# Substitutions in a nanobody directed at a winged helix protein

The target was a winged helix DNA-binding domain-containing protein from Erysipelotrichales.

Target sequence: MKNKIINYSKVFESIIRVQMISSLYISSLTYNELKEVCNCSDGNMATHTKKLLSEGFILTNKEFVNNKPQTTYSLTEKGREEFVNYIKLLNNVVNQEDKI

Starting nanobody (VHH) sequence, numbered sequentially rather than by an antibody scheme: EVQLVESGGGLVQPGGSLTLSCAASGFTELPDELAWYRQAPGKKRELVAGISTVGVTLYMDSVKGRFTISRDNAKNSVYLQMNSLRAEDTAVYYCAAIVVDEGNTYYWGQGTLVTVSS

Here is the predicted structure of the unmutated complex.
């Protein structure tokens, strides 16, 4: 038997990934922008973006700005829906409603 | 050696349809993302659609509802069904495979030309 508190993605078990998703909810970000917002290393970027990609939360875009290539990250519809669901679960805790 | 081979491009009238295919080989494990990009004459290469290993997709706004990306993980292949084609869809279409590491590595196909003209 599952309840709403248990039924959320393990993606959200990392504060770094929560920060990444929160920032990407607002807009697509470049590699450097996402790294800066999350205050993480290049290794952290690889680890966490690979997890987000494998779970279908993000996809990448190689853009060309001023003839320079750069990678940007975008939240998918699945990623947006999962984030909203996660926020709803947390809101239920704050409101002391545990109705599933 | 990593290879991406596109096929299915051609000349089509406005309102027509085409299916692009791309076979990816030489990867030791599935790429983290497969995608279609396009480049029109005098324009920058741009993402058309991307798809994750679990089938989650993303589309540029101008192609939503007209184009469908899909993949076959067993064949390591990606497809782009293009419907309701318009003149502005004329471009060279490139298959891309993305491997996430300490920098993302993009692998590109040679491209296949799609011309939408009456």
């Amino acid at each position: 038997m599952k309840n709403k508190i248990i039924n959320y993605s393990k993606v959200f078990e990392s504060i770094i990934r929560v920060q990444m998703i929160s920032s990407l909810y607002i807009s697509s970000l470049t590699y450097n922008e996402l790294k800066e917002v999350c205050n993480c290393s290049d290794g952290n970027m690889a680890t966490h973006t690979k997890k987000l990609l494998s779970e279908g939360f993000i996809l990448t875009n190689k853009e060309f700005v001023n003839n320079k290539p750069q990678t940007t990250y975008s939240l998918t519809e699945k990623g947006r829906e999962e984030f909203v669901n996660y926020i709803k679960l947390l809101n239920n805790v704050v409101n002391q409603e545990d109705k599933i | 050696e990593v290879q991406l081979v596109e096929s299915g491009g051609g000349l089509v009238q406005p309102g027509g349809s085409l299916t692009l295919s791309c076979a990816a080989s030489g990867f030791t494990e599935l790429p983290d993302e497969l995608a279609w990009y396009r480049q029109a004459p005098g324009k920058k290469r741009e993402l058309v659609a991307g798809i994750s290993t679990v089938g989650v997709t993303l589309y540029m706004d101008s192609v939503k509802g007209r184009f469908t990306i899909s993949r076959d993980n067993a064949k390591n292949s990606v497809y782009l069904q293009m419907n309701s084609l318009r003149a502005e869809d004329t471009a060279v279409y490139y298959c891309a495979a993305i491997v996430v590491d300490e920098g993302n590595t993009y692998y590109w196909g040679q491209g296949t030309l799609v011309t939408v003209s009456s």

All structures and effects on binding are a prediction model's estimates, presumably reasonable but not measured.

## Y106Q

The CDR3 substitution Y106Q underperformed the starting design in silico. Binder Tyr106 had donated or accepted a hydrogen bond at target Thr60 and rested against target Lys62. Glutamine kept only the Lys62 contact, and binder Glu33 also lost its packing with target Leu53. The flexible amide probably could not reproduce the reach of the tyrosine ring and hydroxyl. The starting design remained the current lead.

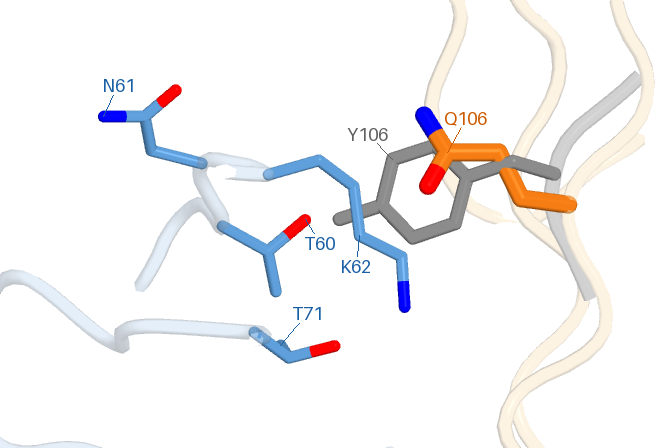
Y106Q beside target Thr60, Asn61, Lys62 and Thr71, with the old side chain in gray, the new one in orange and target residues in blue. Dashes in these pictures mark polar contacts in a single prediction; the description keeps to bonds found in a majority of the models.

## N104P

N104P, also in CDR3, scored above the starting design and became the current lead. The asparagine's hydrogen bond to target Tyr73 gave way to proline packing against target Thr71. Elsewhere, target Lys50 gained a salt bridge with binder Glu29 and a hydrogen bond with the backbone of binder Val100, while binder Glu33 and Glu102 lost contact with target Leu53 and Gly43, respectively. Proline may have favored a loop shape that engaged Lys50 more fully.

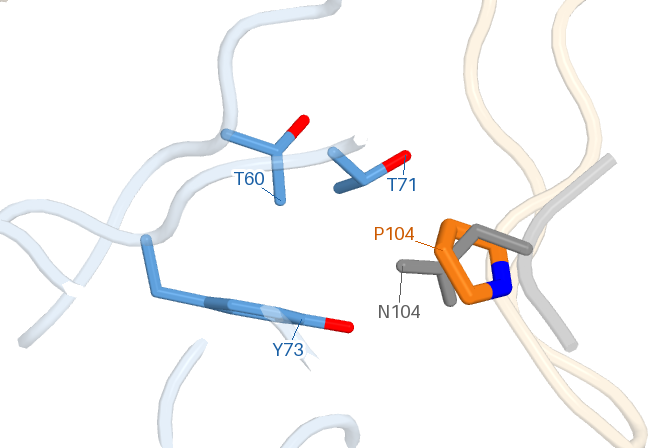
N104P with target Thr60, Thr71 and Tyr73.

## T57A

In CDR2, T57A was expected to help, and it was carried forward with N104P. Both threonine and alanine only grazed target Leu59, so the contacts did not explain the gain.

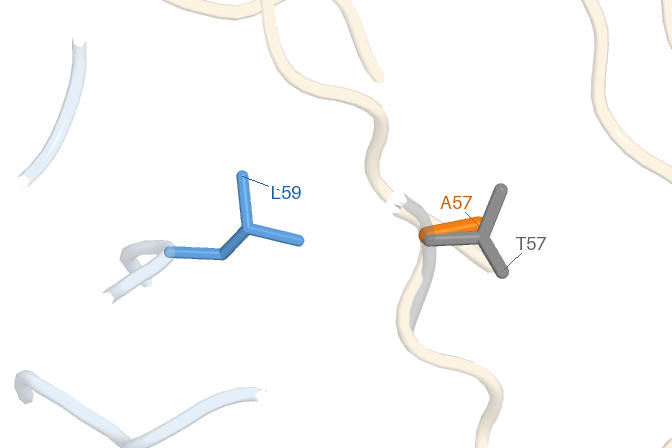
T57A near target Leu59.

## Y106L

The Y106L candidate scored far below the current lead, N104P/T57A, and was dropped. In the lead, binder Tyr106 formed hydrogen bonds with target Thr60 and the backbone of target Lys62, besides packing against Lys62. Leucine preserved the packing but had no polar group for either bond, suggesting that hydrophobic contact alone was insufficient here.

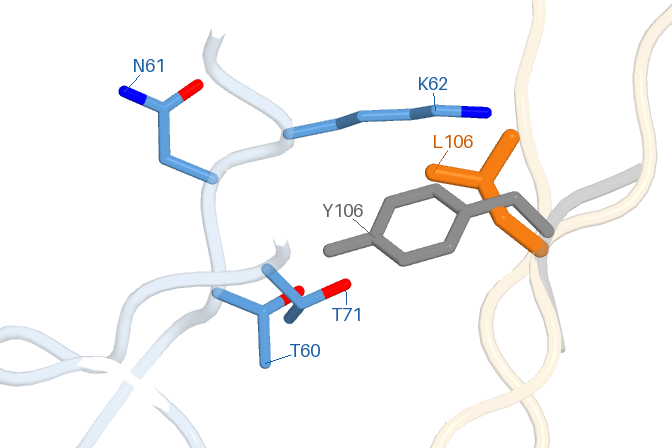
Y106L with target Thr60, Asn61, Lys62 and Thr71.

## V100D

V100D in CDR3 scored about level with the current lead and was not retained. Valine had contacted target Ala46 and Lys50, with a backbone hydrogen bond to the latter. Aspartate instead hydrogen-bonded to target Thr49 and Tyr73 and lay against Leu53 and Tyr73. Binder Pro104 gained contact with target Thr60, while binder Glu102 came up against the like-charged target Asp42. The new bonds may have been offset by that repulsion and the lost Lys50 contacts.

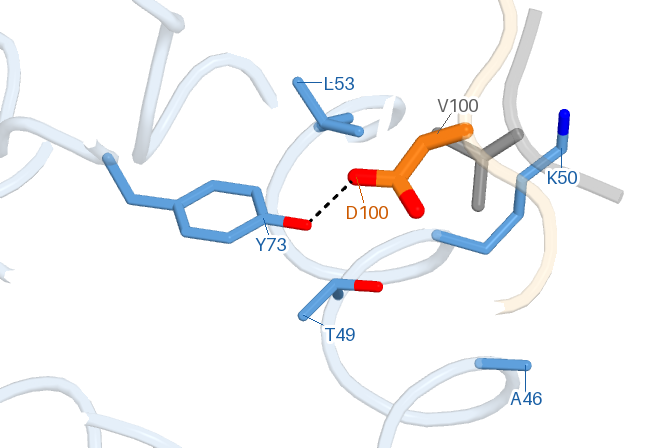
V100D among target Ala46, Thr49, Lys50, Leu53 and Tyr73.

## T53I

The CDR2 substitution T53I was expected to make little difference, and the current lead was kept. Isoleucine packed against target Ser54, a helix residue that threonine had only brushed, and binder Lys44 gained a hydrogen bond to the backbone of target Phe64. Covering a small polar residue with a hydrophobic side chain presumably offered little benefit.

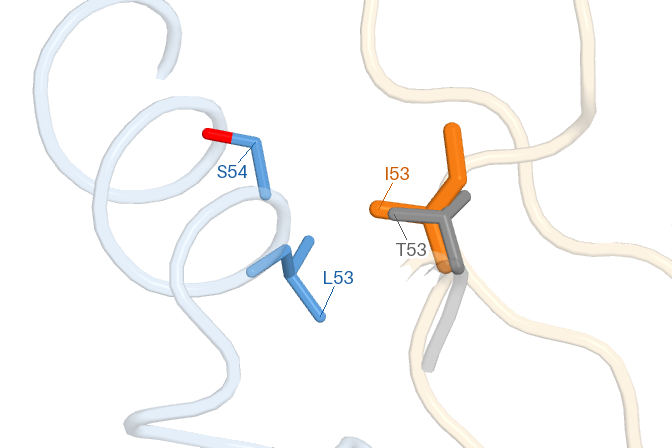
T53I beside target Leu53 and Ser54.

## S52N

With S52N in CDR2, the candidate underperformed the current lead in silico and was set aside. Binder Ser52 lay in marginal contact with target Leu53, Gly56 and Leu59. Asparagine extended this loose contact to target Phe57 and Ile58 without forming a hydrogen bond. The larger amide may have crowded the site while leaving its polar groups unsatisfied.

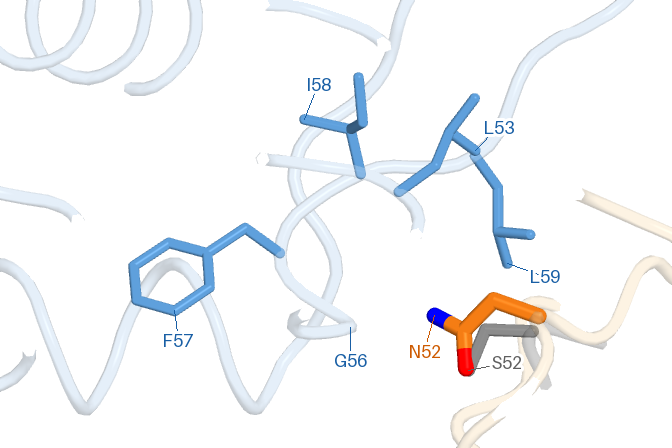
S52N with target Leu53, Gly56, Phe57, Ile58 and Leu59.

## I51F

I51F, in CDR2, was expected to hurt severely and was not kept. Binder Ile51 had made only glancing contact with target Leu59, and the candidate could not be placed on the target with confidence. An aromatic ring might have disturbed the nanobody's own packing beneath CDR2, although no reliable contacts were available to support this.

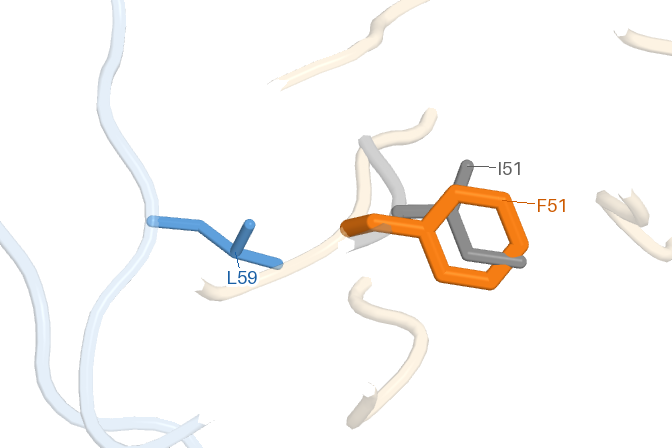
I51F, laid onto the earlier design's pose, near target Leu59.

## V54H

The CDR2 candidate V54H scored far below the current lead and was discarded. Valine had skimmed target Ser54, Glu55 and Gly56, where a helix gives way to a loop. Histidine packed against Glu55, and both it and binder Thr53 hydrogen-bonded to the Ser54 backbone. However, binder Asp32 lost its packing against target Lys50. Accommodating the ring may have shifted the binder at the expense of a more valuable contact.

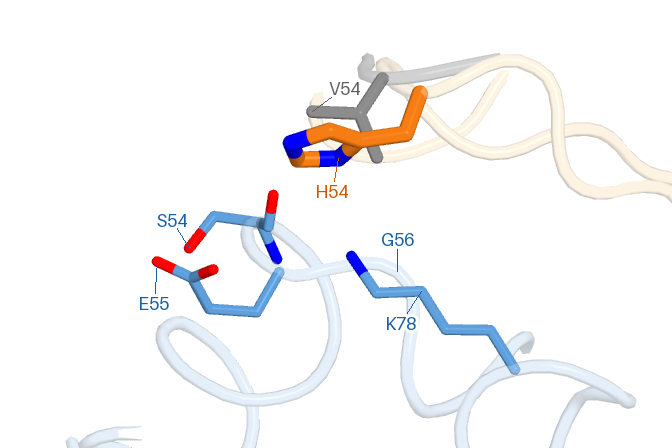
V54H with target Ser54, Glu55, Gly56 and Lys78.

## P104L

P104L performed on a par with the current lead in silico, so proline stayed. Leucine kept the contact with target Thr71 and added one with target Tyr73, both strand residues. Because leucine served about as well, the earlier advantage over asparagine may have reflected nonpolar character more than the rigidity of proline.

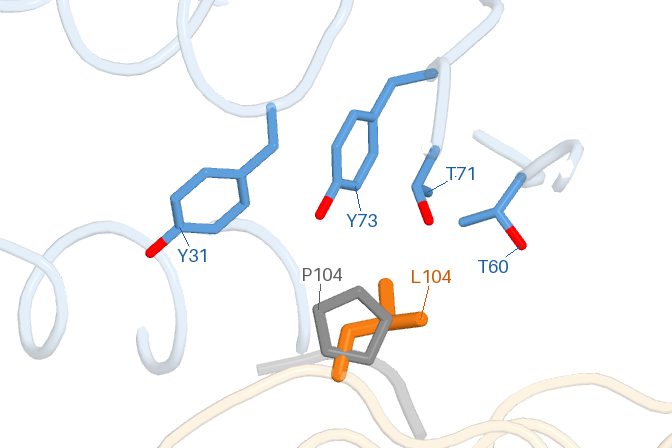
P104L with target Tyr31, Thr60, Thr71 and Tyr73.

## E33S

In CDR1, E33S underperformed the current lead by a wide margin in silico, and glutamate was retained. Binder Glu33 had packed along target strand residues Leu59 and Thr60 and hydrogen-bonded to both the backbone and side chain of Thr60. With serine, no reliable binding arrangement was predicted. Serine was probably too short to reach the strand, removing an anchor of the interface.

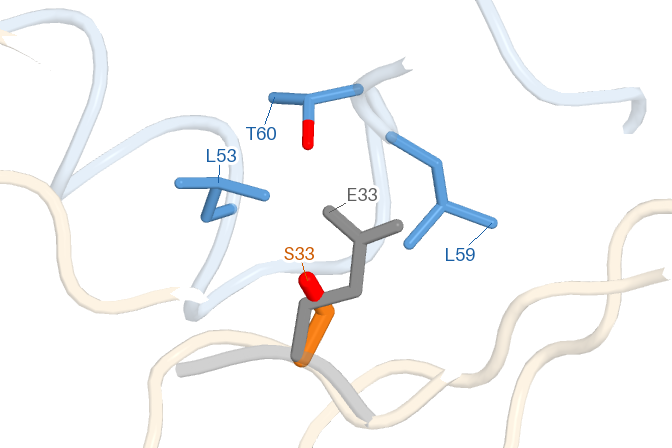
E33S, superimposed on the earlier design's pose, with target Leu53, Leu59 and Thr60.

## I51Y

I51Y scored below the current lead and was not adopted. Tyrosine, like isoleucine, hardly reached target Leu59, so the interface offered no explanation. Together with I51F, the result suggested that aromatic rings fitted this part of the nanobody less well than a branched aliphatic side chain.

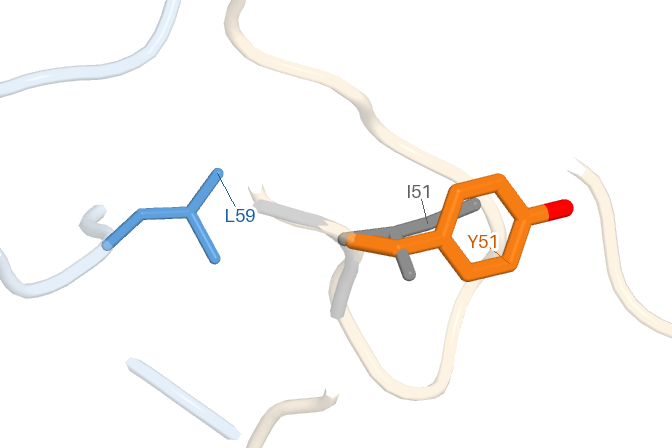
I51Y near target Leu59.

## I98L

The CDR3 substitution I98L outperformed the current lead in silico and was carried forward, giving N104P/T57A/I98L. Isoleucine had made only faint contact with target Thr60, whereas leucine packed against both Thr60 and target Leu53. Binder Pro104 lost its contact with target Thr71. Leucine has the same volume as isoleucine but branches farther from the backbone, which probably let it fit better between the target's helix and strand.

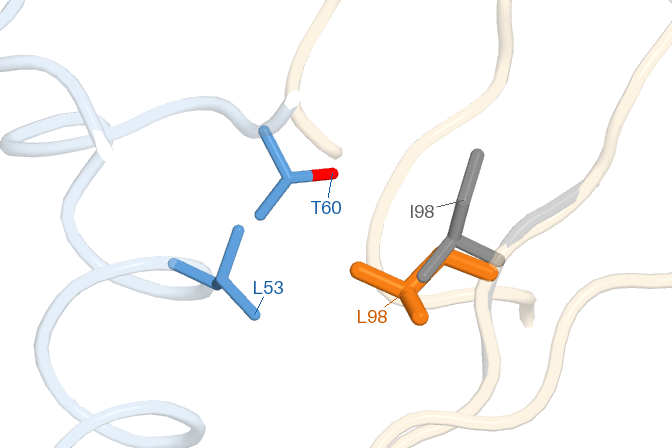
I98L with target Leu53 and Thr60.

## G50A

G50A, in CDR2, was expected neither to help nor to hurt, and glycine was kept. The added methyl group rested against target Leu59, which glycine had scarcely contacted. The site apparently had room for alanine, but filling it brought no clear advantage.

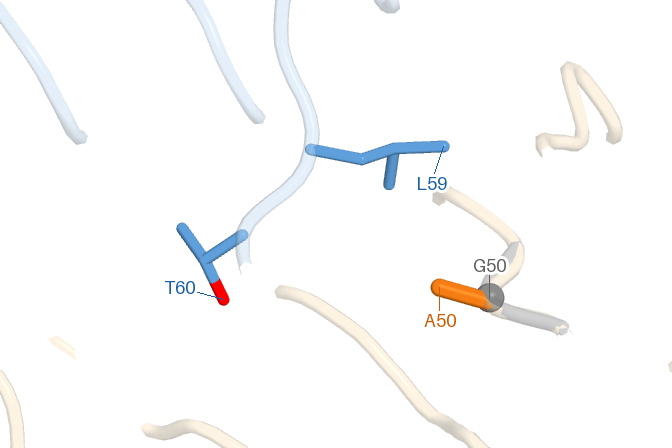
G50A beside target Leu59 and Thr60.

## L98W

The L98W candidate scored far below the current lead and was rejected. Tryptophan contacted target Leu53 and Thr60, as leucine had, but the surroundings changed. Binder Tyr37 gained a hydrogen bond to target Asn61, and binder Asp101 gained packing and a salt bridge with target Lys50. Meanwhile, the backbone bond from binder Val100 to Lys50 disappeared, and binder Pro104 and Tyr106 lost contact with target Tyr31 and Thr71, respectively. The bulky indole probably displaced CDR3 from a better-fitting arrangement.

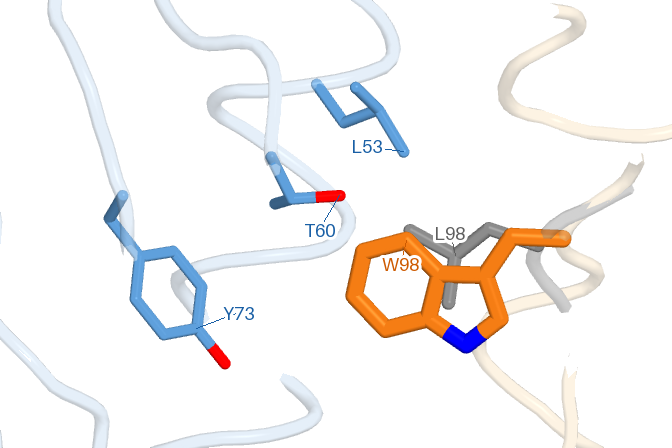
L98W with target Leu53, Thr60 and Tyr73.

## Y106S

Y106S was expected to hurt greatly, and the current lead stood. Tyrosine's hydrogen bond to target Thr60 and its packing against target Lys62 and Thr71 were replaced by a hydrogen bond from serine to Lys62. Binder Arg45 also gained contact with target Phe64. A hydroxyl group appeared inadequate without the ring that carried it toward Thr60 and covered the neighboring residues.

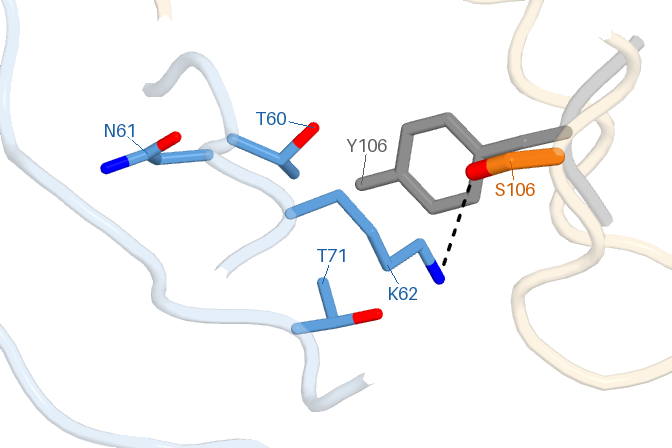
Y106S beside target Thr60, Asn61, Lys62 and Thr71.

## S52M

S52M strongly underperformed the current lead in silico and was not carried forward. Methionine pressed against target Leu53, Gly56, Ile58 and Leu59, in a region that serine had touched only lightly. Although this patch was largely nonpolar, both larger replacements fared worse than serine, suggesting that size mattered more than matching its hydrophobicity.

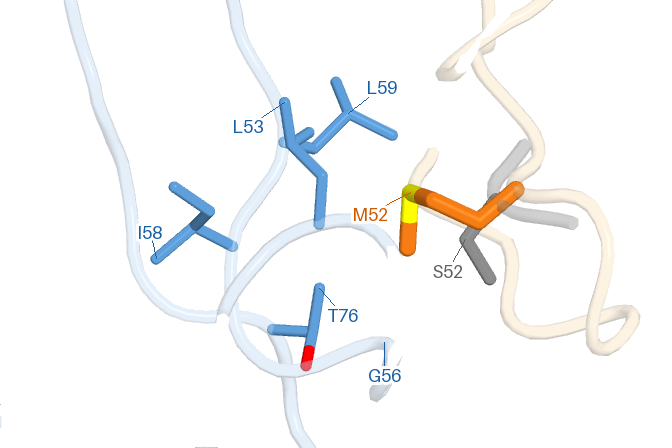
S52M among target Leu53, Gly56, Ile58, Leu59 and Thr76.

## D32Y

With D32Y in CDR1, the candidate scored far below the current lead, so aspartate remained. Tyrosine preserved the packing against target Lys50 and Leu53 but could not form aspartate's salt bridge with Lys50. The bridge from binder Glu29 to the same lysine was also lost. Negative charge therefore seemed to matter more here than added surface.

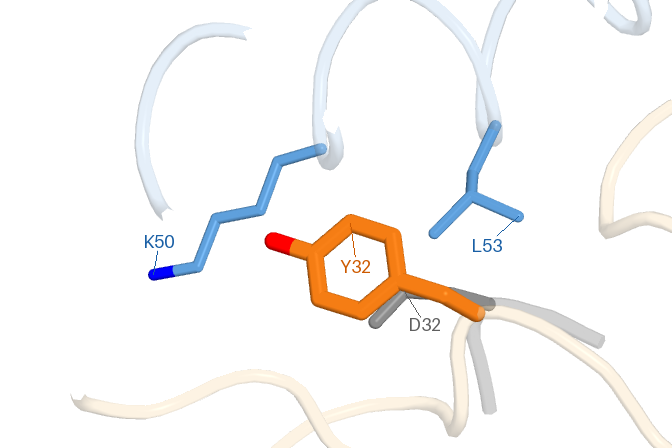
D32Y with target Lys50 and Leu53.

## Y106N

Y106N markedly underperformed the current lead in silico and was dropped. Asparagine stayed against target Lys62 but lost tyrosine's hydrogen bond to target Thr60 and contact with target Thr71. Binder Leu98 separated from target Leu53, and binder Val100 lost its backbone bond to target Lys50. New packing and a salt bridge between binder Asp101 and Lys50, and a bond from the binder Pro104 backbone to Lys62, apparently did not compensate. Tyrosine may thus have helped position the rest of CDR3.

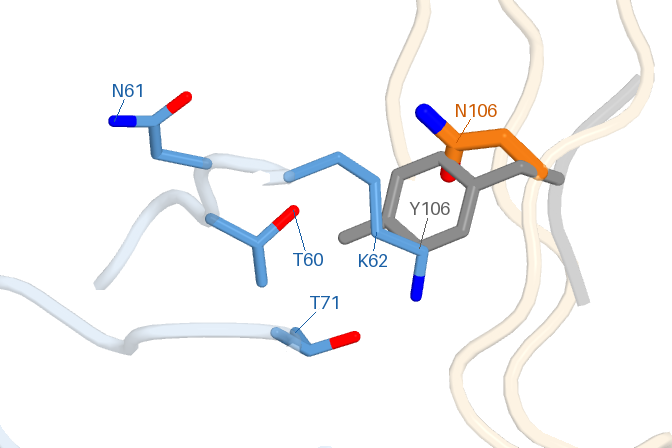
Y106N with target Thr60, Asn61, Lys62 and Thr71.

## N104P/T57A/I98L

The best design overall combined N104P/T57A/I98L. It scored far above the starting design, and its interface was predicted with confidence.

Final sequence: EVQLVESGGGLVQPGGSLTLSCAASGFTELPDELAWYRQAPGKKRELVAGISTVGVALYMDSVKGRFTISRDNAKNSVYLQMNSLRAEDTAVYYCAALVVDEGPTYYWGQGTLVTVSS

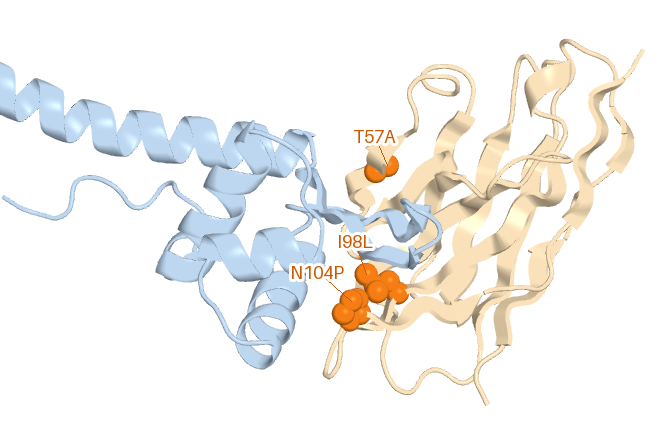
The whole final complex, with the target in pale blue, the binder in pale orange and the N104P/T57A/I98L side chains as orange spheres.

The predictions favored a binder anchored on the target strand from Leu59 to Lys62 and on the helix bearing Lys50 and Leu53. At target Thr60, they favored the long carboxylate side chain of binder Glu33 and the hydroxyl-bearing ring of binder Tyr106, which outperformed every replacement tried. At target Lys50, they favored acidic partners, supplied by binder Asp32 and Glu29 and joined by the Val100 backbone. Binder framework residues Tyr37 and Trp108 met target Lys62, binder Leu47 and Leu58 met target Asn61 and Leu59, and binder Val56 met target Gly56, Thr76 and Lys78, although these binder positions were not varied.

Around these anchors, the predictions preferred modest side chains on the binder: leucine at 98, proline or leucine at 104, serine at 52 and, for reasons the contacts did not reveal, alanine at 57. Positions 50, 53 and 100 tolerated the substitutions tried without benefit. The changes to avoid were shortening Glu33, replacing Tyr106, removing the charge of Asp32, enlarging Ser52, and placing aromatic rings at 51, 54 or 98. Additional contacts alone were a poor guide to predicted binding, particularly when existing interactions with target Lys50 or Thr60 were lost.